# Shaping a nanobody against a TetR family regulator

The target was a TetR family transcriptional regulator from Actinomycetes, or possibly one domain of it: MSERIIPDPEPDPYEDVSAALRDEFSEVHPATTVTRCIEAAHYGALEVTGHAHPGLVERIARKHLEVLALVASERG

The starting binder was this nanobody: EVQLVESGGGLVQPGRSLTLSCAASGFTVKYYLTGWYRQAPGKQRELVAAIIVASTLYADSVKGRFTISRDNAKNSIYLQMNSLRPEDTALYYCAAESLFSDDEYWGQGTQVTVSS

This is the structural model for those sequences.
Amino acid sequence: MSERIIPDPEPDPYEDVSAALRDEFSEVHPATTVTRCIEAAHYGALEVTGHAHPGLVERIARKHLEVLALVASERG
Amino acid sequence: EVQLVESGGGLVQPGRSLTLSCAASGFTVKYYLTGWYRQAPGKQRELVAAIIVASTLYADSVKGRFTISRDNAKNSIYLQMNSLRPEDTALYYCAAESLFSDDEYWGQGTQVTVSS
Repeated sequence: MSERIIPDPEPDPYEDVSAALRDEFSEVHPATTVTRCIEAAHYGALEVTGHAHPGLVERIARKHLEVLALVASERG
Repeated sequence: EVQLVESGGGLVQPGRSLTLSCAASGFTVKYYLTGWYRQAPGKQRELVAAIIVASTLYADSVKGRFTISRDNAKNSIYLQMNSLRPEDTALYYCAAESLFSDDEYWGQGTQVTVSS
């Protein structure tokens, strides 16, 4: 029986960022919102600095999630 | 030295418009989360609108009436307030928060009063 070798997937540069932000906002935002904010932060970092360093992406995404939480609390 | 200076507040009738301006010095607004907050007497300060790089966010109470914008050449942010209502009466603050650190700056505020 031949065994198929499947290479490991490329590392997700935002894996740790995503895990941290999903945990931090677990009672406020769904995981899909966290993912969308990370994607927006990726393009934002590119626009501001020309680079999407994960530390900057995390910082931008966190601030975006915090602002979203502020506007959501005003509904309630 | 870092400063945020708001202007453009005043007394206006319901249904009218105002433009608030916030001039920044000592830092570059492009690299900051910028926004407008407001506080009415006896209420907590609330977010009105924010710019996060290229994304804009609005409180539901102002969506469709207020527009936040940034002019990088003038190092300024603006709040265009249309269809003003008495409940928009508040002291309006400009704020900036660094994208690269926890530094945050606030202006002293400009009063907006919407009354008949």

The site lay on the target's helices, where nonpolar residues such as Val48, Leu56 and Val67 mixed with Arg59, Lys63 and His64. The nanobody reached it with its three binding loops, CDR1 to CDR3, and part of its framework. Numbering runs sequentially along each chain and follows no antibody scheme.

A script chose the mutations, making each variant from the running best. Every structure and every verdict on binding was computed, and none was measured.

## Arginine in place of Tyr58, threonine in place of Ser98

With arginine in place of Tyr58 in CDR2 and threonine in place of Ser98 in CDR3, predicted binding was weaker. The tyrosine had only grazed target Val71, while the serine had a backbone hydrogen bond with target Lys63. The variant could not be placed reliably, and neither mutation could be singled out.

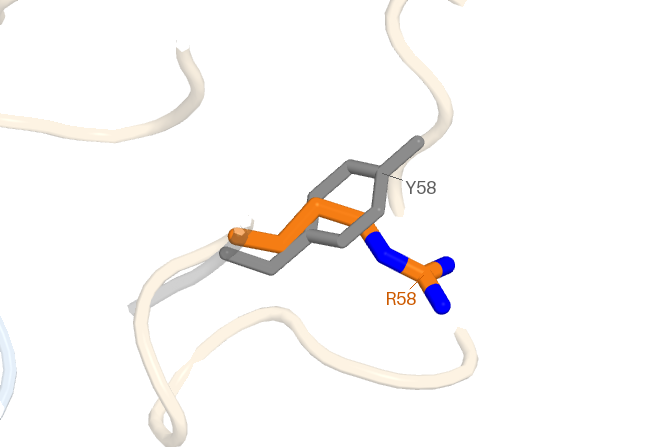
Arginine in place of Tyr58, overlaid on the earlier pose, with the old side chain gray and the new orange; target residues, otherwise blue, are too distant to appear. Each close-up shows one of several predicted models, with close polar atoms joined by dashes; the text counts only contacts that most of the models share.

## Lysine in place of Ile52

Lysine in place of Ile52 in CDR2 was predicted to be severely damaging. Isoleucine had rested against target His64 and Val67, and with lysine no dependable pose emerged. Presumably this spot offered a positive charge nothing in return for shedding its water.

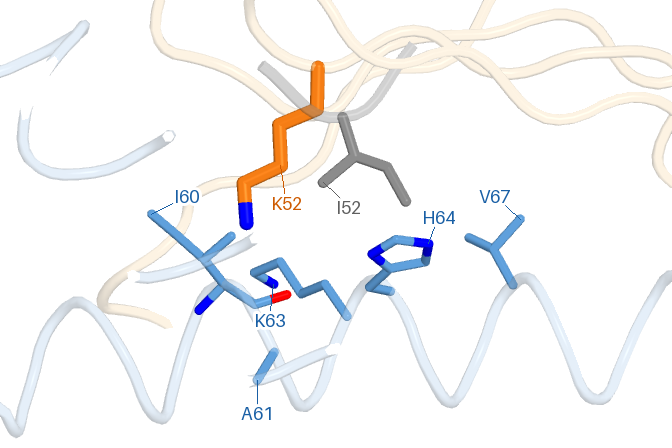
Lysine in place of Ile52, overlaid on the earlier pose near target Ile60, Lys63, His64 and Val67.

## Lysine in place of Ala50

Lysine in place of Ala50, also in CDR2, came out behind in the prediction. Alanine had just reached target Val67, and the variant's position was uncertain. A long, charged side chain probably fitted poorly beside that valine.

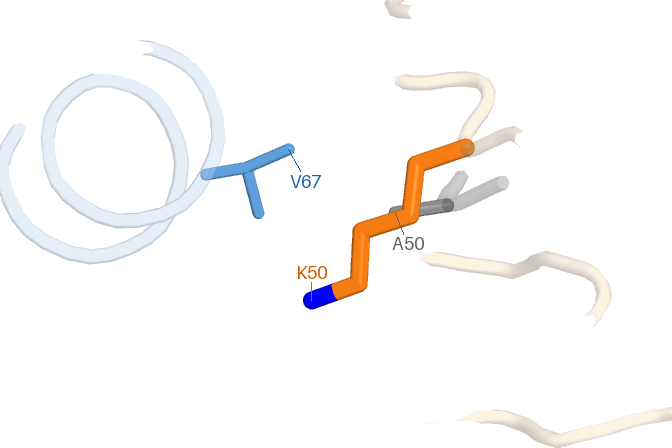
Lysine in place of Ala50, beside target Val67.

## Asparagine in place of Leu99, tyrosine in place of Phe100

In CDR3, asparagine in place of Leu99 and tyrosine in place of Phe100 had a negative predicted effect. Leucine had brushed target Leu56, Arg59, Ile60 and Lys63, and phenylalanine had lain against target Thr49 and Leu56. Both mutations added polarity near nonpolar surface, a plausible cost, but there was no trustworthy pose to check. The starting design remained the running best.

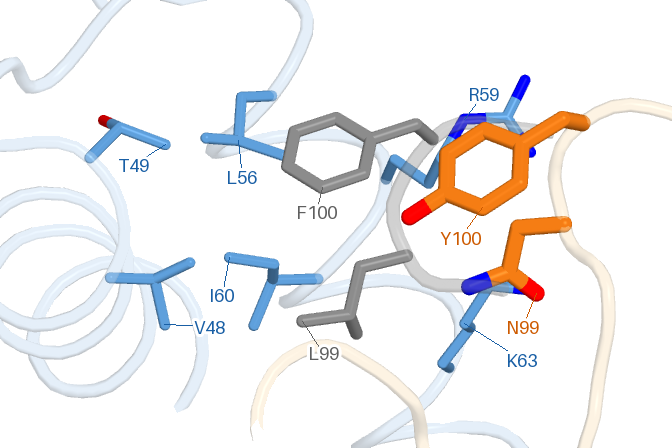
Asparagine in place of Leu99 and tyrosine in place of Phe100, overlaid on the earlier pose near target Thr49, Leu56, Arg59 and Ile60.

## Arginine in place of Glu97, threonine in place of Ser98

The modelled interface deteriorated with arginine in place of Glu97 and threonine in place of Ser98. Both CDR3 residues had held target Lys63, the glutamate by packing and a salt bridge, the serine by a backbone hydrogen bond. Setting a positive charge against lysine was the natural suspect, although the mutations came together and gave no reliable pose.

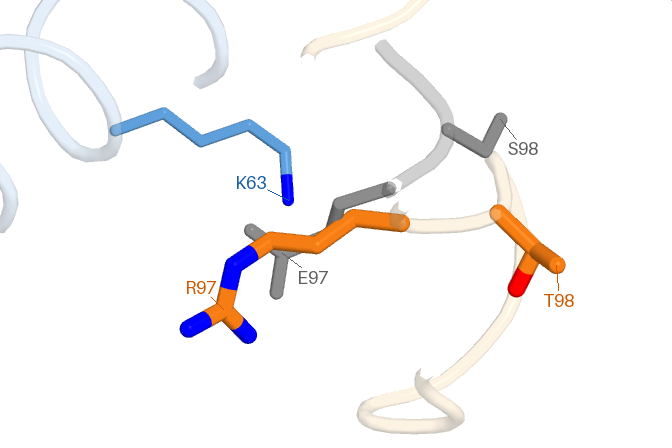
Arginine in place of Glu97 and threonine in place of Ser98, overlaid on the earlier pose beside target Lys63.

## Serine in place of Ala54, methionine in place of Leu99

With serine in place of Ala54 in CDR2 and methionine in place of Leu99 in CDR3, predicted binding was stronger. Serine only skimmed target Gly44 and Glu47, little more than alanine had managed. Methionine turned leucine's loose contacts into packing against target Val48, Thr49, Leu56 and Ile60, with a backbone hydrogen bond to target Arg59. Its flexible, unbranched chain probably reached further into that patch, though neither mutation was tested alone.

Elsewhere, binder Tyr31 gained target Thr49 and binder Leu57 gained target His64, while binder Ile52 lost target Val67. The variant became the running best.

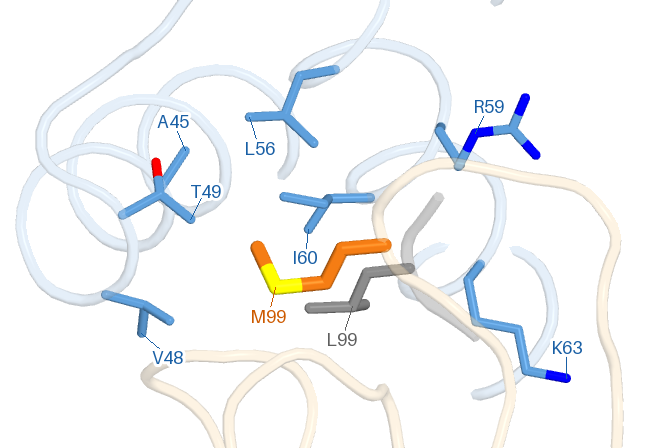
Methionine in place of Leu99, among target Val48, Thr49, Leu56, Arg59 and Ile60.

## Asparagine in place of Ser54, tryptophan in place of Phe100

Asparagine in place of Ser54, with tryptophan in place of Phe100, came out behind in the prediction. Yet asparagine made a hydrogen bond to target Glu47, and tryptophan kept the packing against target Thr49 and Leu56. The contacts did not explain the setback.

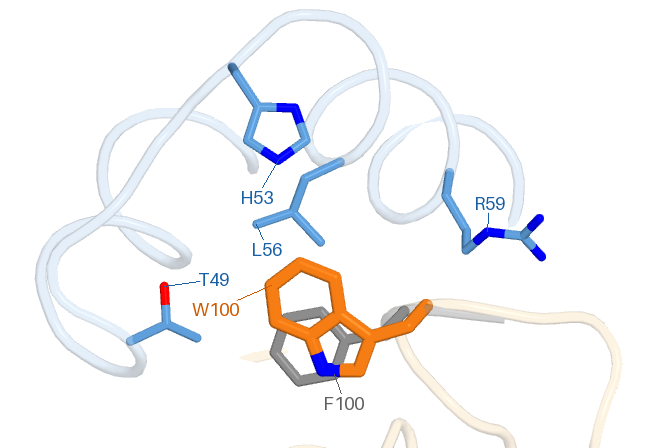
Tryptophan in place of Phe100, with target Thr49, His53, Leu56 and Arg59.

## Tyrosine in place of Ala59, glutamine in place of Ser101

Tyrosine in place of Ala59 in CDR2 and glutamine in place of Ser101 in CDR3 were predicted to be tolerated, changing little. Alanine had grazed target Val71 and Glu74, and the larger ring settled against that valine. Glutamine retained the backbone hydrogen bond to target Arg59. The added packing brought no evident gain, and the pair was not kept.

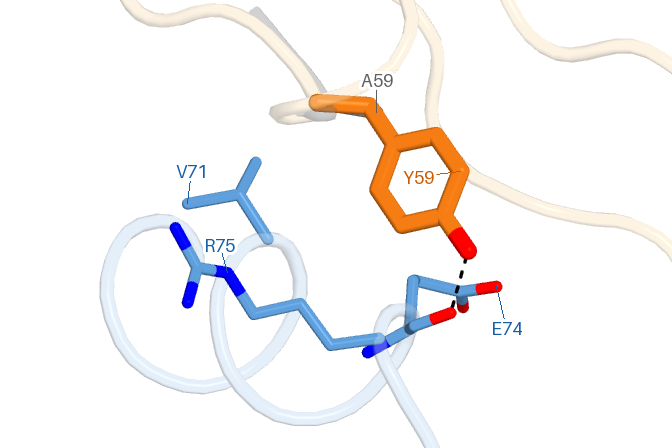
Tyrosine in place of Ala59, near target Val71, Glu74 and Arg75.

## Tryptophan in place of Ser98

The predicted effect of tryptophan in place of Ser98 was strongly negative. In the running best, serine only brushed target Arg59, and tryptophan did no more with target Lys63, but the whole nanobody shifted. Binder Tyr31 left target Val48 and Thr49 for Tyr43, binder Leu33 lost target Lys63, and binder Thr28 formed hydrogen bonds with target Glu47. The earlier pose apparently had no room for so large a ring.

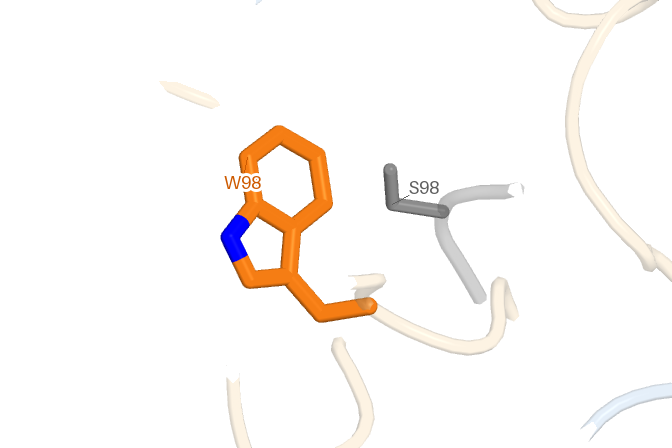
Tryptophan in place of Ser98, with the old binder overlaid on the new pose and no target residue near enough to draw.

## Tryptophan in place of Ser54

Predicted binding was much weaker with tryptophan in place of Ser54. Where serine had skimmed target Gly44 and Glu47, the ring pressed against the glycine. Binder Ile52 regained target Val67, but binder Leu47, Leu57 and Met99 lost target Val71, His64 and Leu56, respectively. Bulk here may have propped the surfaces apart.

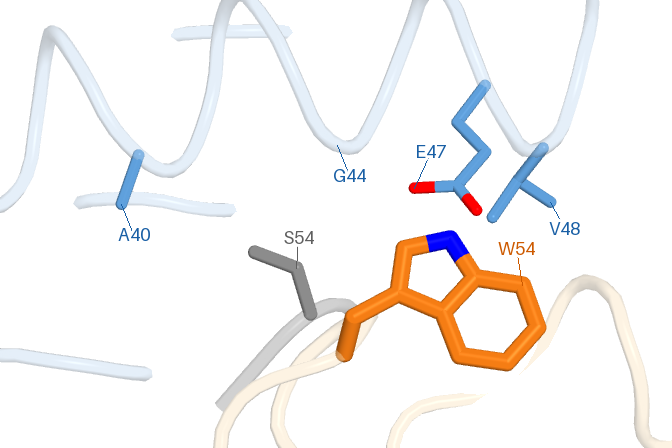
Tryptophan in place of Ser54, with target Ala40, Gly44, Glu47 and Val48.

## Threonine in place of Val53

Threonine in place of Val53 in CDR2 was predicted to be advantageous and joined the running best. Valine had packed against target Gly44, Val48 and Ile60. Threonine kept the glycine and isoleucine, while the binder's framework Leu47 lost target Val71, so the contacts did not account for the gain. Threonine has nearly valine's shape, and its hydroxyl may have suited a partly exposed position.

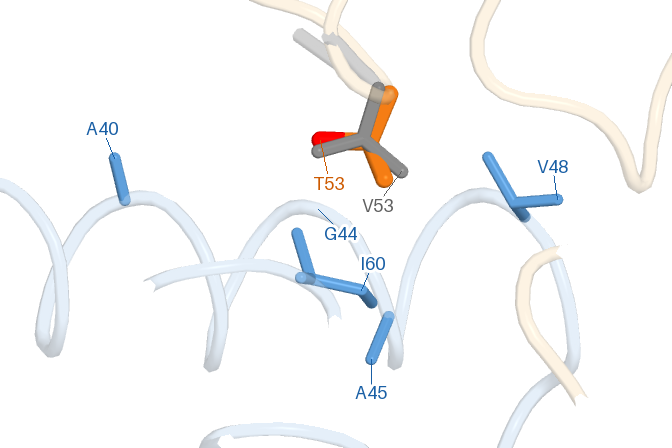
Threonine in place of Val53, near target Gly44, Val48 and Ile60.

## Serine in place of Lys30

Serine in place of Lys30 in CDR1 had a negative predicted effect. Lysine had leaned on target Val48, which serine could hardly reach. Lysine carries a stretch of hydrocarbon before its charge, and that length may have been useful here.

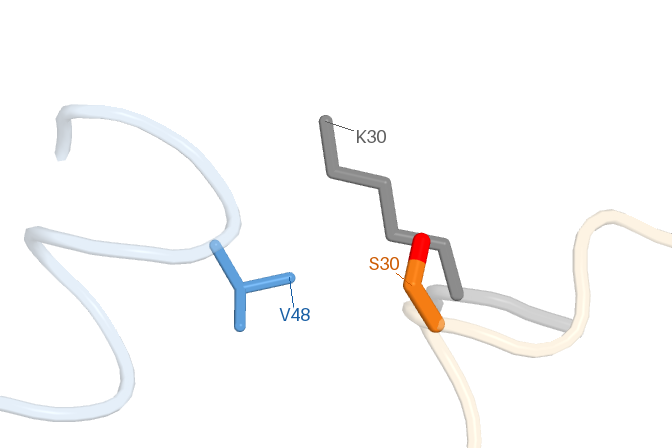
Serine in place of Lys30, beside target Val48.

## Aspartate in place of Glu97

With aspartate in place of Glu97, the modelled interface deteriorated sharply. Glutamate's packing and salt bridge with target Lys63 disappeared, and aspartate lay against target His64 in a shifted pose. Binder Lys30 and Tyr31 came off target Val48, the tyrosine also trading target Thr49 for Tyr43. New contacts from binder Thr28 and Leu33 did not compensate. Since the charge was unchanged, glutamate's extra carbon of reach seemed to matter.

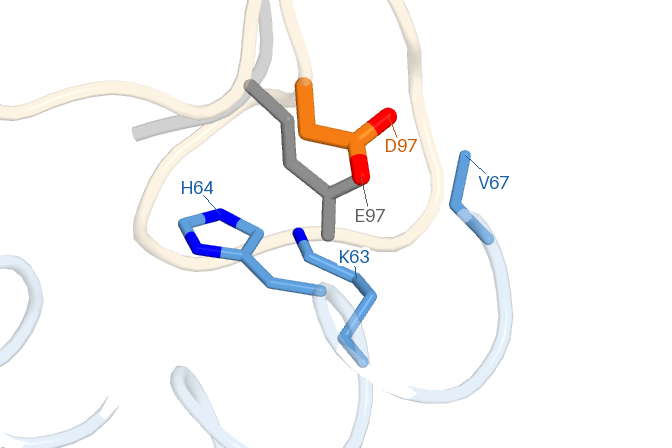
Aspartate in place of Glu97, with the old binder overlaid on the new pose near target Lys63, His64 and Val67.

## Glutamate in place of Leu57

Glutamate in place of Leu57 in CDR2 came out ahead in the prediction. It preserved leucine's packing against target His64, Val67 and Leu68 and added a hydrogen bond to the histidine. Its carbons apparently stood in for leucine while its tip found a polar partner.

Binder Leu47 regained target Val71, binder Ile52 regained target Val67, and binder Ser54 formed a hydrogen bond to target Glu47, although binder Lys30 lost target Val48. This became the running best.

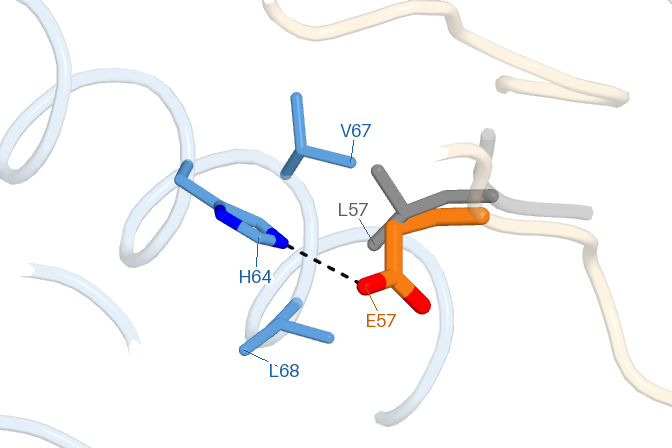
Glutamate in place of Leu57, with target His64, Val67 and Leu68.

## Asparagine in place of Ser55

Asparagine in place of Ser55 in CDR2 left predicted binding about the same. Serine had lightly touched target Ala40 and His64. Asparagine packed against the histidine, and binder Thr53 picked up target Val48, but the binder's own Lys63 came near the similarly charged target Arg75. These effects may have cancelled, and serine stayed.

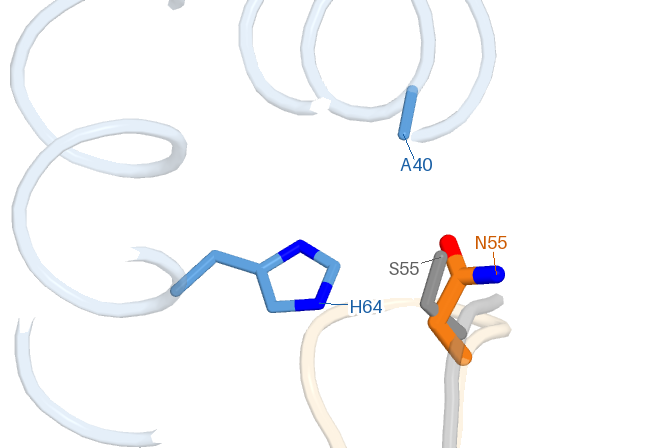
Asparagine in place of Ser55, near target Ala40 and His64.

## Glutamine in place of Ser101

Tried alone, glutamine in place of Ser101 had an essentially neutral predicted effect and was not carried forward. Both residues made a backbone hydrogen bond with target Arg59, which probably explained why the side chain mattered so little.

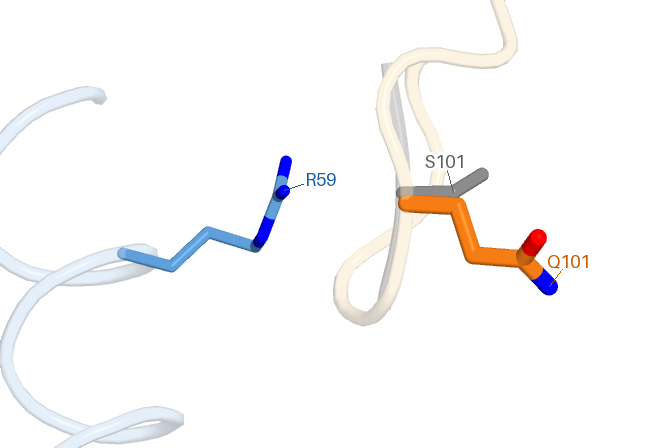
Glutamine in place of Ser101, beside target Arg59.

## Glycine in place of Ser55, glutamine in place of Tyr58

Together, glycine in place of Ser55 and glutamine in place of Tyr58 were predicted to be damaging. Glycine gave up serine's faint contacts with target Ala40 and His64, while glutamine grazed target Val71 as tyrosine had. Binder Met99 also lost target Leu56. The pair may have loosened CDR2, though their shares could not be separated.

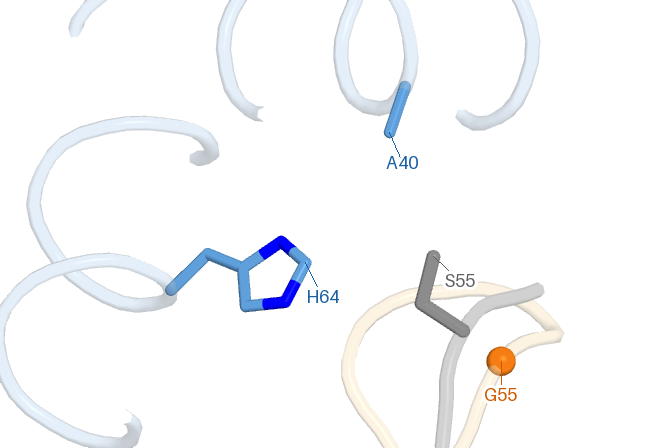
Glycine in place of Ser55, near target Ala40 and His64.

## Isoleucine in place of Tyr31, asparagine in place of Ile52

Isoleucine in place of Tyr31 in CDR1, with asparagine in place of Ile52 in CDR2, came out far behind in the prediction. The new isoleucine kept target Val48 but lost Thr49. Asparagine lost target Val67 and scarcely reached His64. Some contacts appeared elsewhere, but binder Thr53, Ser54 and Met99 each lost a partner. The result fitted a need for nonpolar packing at binder position 52, though either mutation could have contributed.

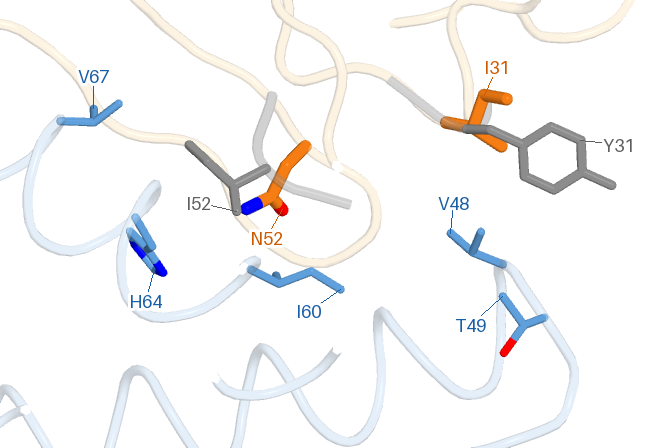
Isoleucine in place of Tyr31 and asparagine in place of Ile52, with target Val48, Thr49, Ile60, His64 and Val67.

## Valine in place of Thr53, leucine in place of Phe100

Predicted binding was weaker with valine in place of Thr53 and leucine in place of Phe100. Valine kept target Gly44 but exchanged Ile60 for Glu47, and leucine held target Leu56 without Thr49. Binder Met99 lost target Leu56, and binder Ser101 lost its bond to target Arg59. Valine had already trailed threonine, so the missing ring could not take all the blame.

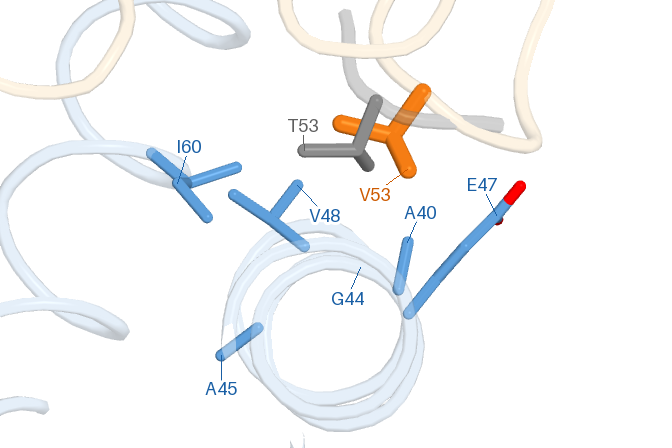
Valine in place of Thr53, near target Gly44, Glu47, Val48 and Ile60.

## The final design and what the predictions favored

The overall best carried serine in place of Ala54, methionine in place of Leu99, threonine in place of Val53 and glutamate in place of Leu57: EVQLVESGGGLVQPGRSLTLSCAASGFTVKYYLTGWYRQAPGKQRELVAAIITSSTEYADSVKGRFTISRDNAKNSIYLQMNSLRPEDTALYYCAAESMFSDDEYWGQGTQVTVSS

It came out far ahead of the starting design in the prediction, with a confidently modelled interface.

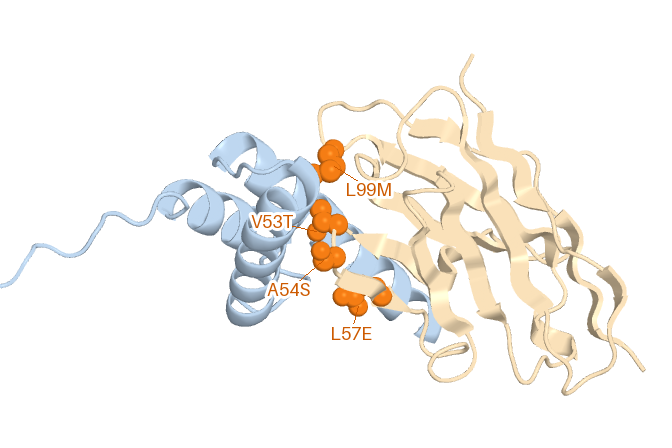
The final complex, with the target pale blue, the binder pale orange and the side chains that differ from the start as orange spheres.

So what did this target want? The predictions favored nonpolar cover for two patches. Binder Tyr31, Met99 and Phe100 covered target Val48, Thr49, Leu56 and Ile60 with aromatic rings and a flexible chain. The aliphatic binder residues Leu47, Ala50 and Ile52 gathered around target Val67.

They also favored polar groups of the right reach. Binder Glu97 paired with target Lys63, against which binder Leu33 packed. Binder Glu57 combined packing with a hydrogen bond to target His64. Target Arg59 took a salt bridge from binder Asp102 and a backbone bond from position 101, where serine and glutamine served about equally. Near target Gly44 and Glu47, the best design used the binder's small, hydroxyl-bearing Thr53 and Ser54.

On the binder, the predictions argued against lysine at 50 or 52, tryptophan at 54 or 98, and shortening Lys30 to serine or Glu97 to aspartate. Every replacement of Phe100 also fell behind, though always alongside another mutation. An added contact was not enough by itself, and the favored variants refined the fit while keeping the existing pose.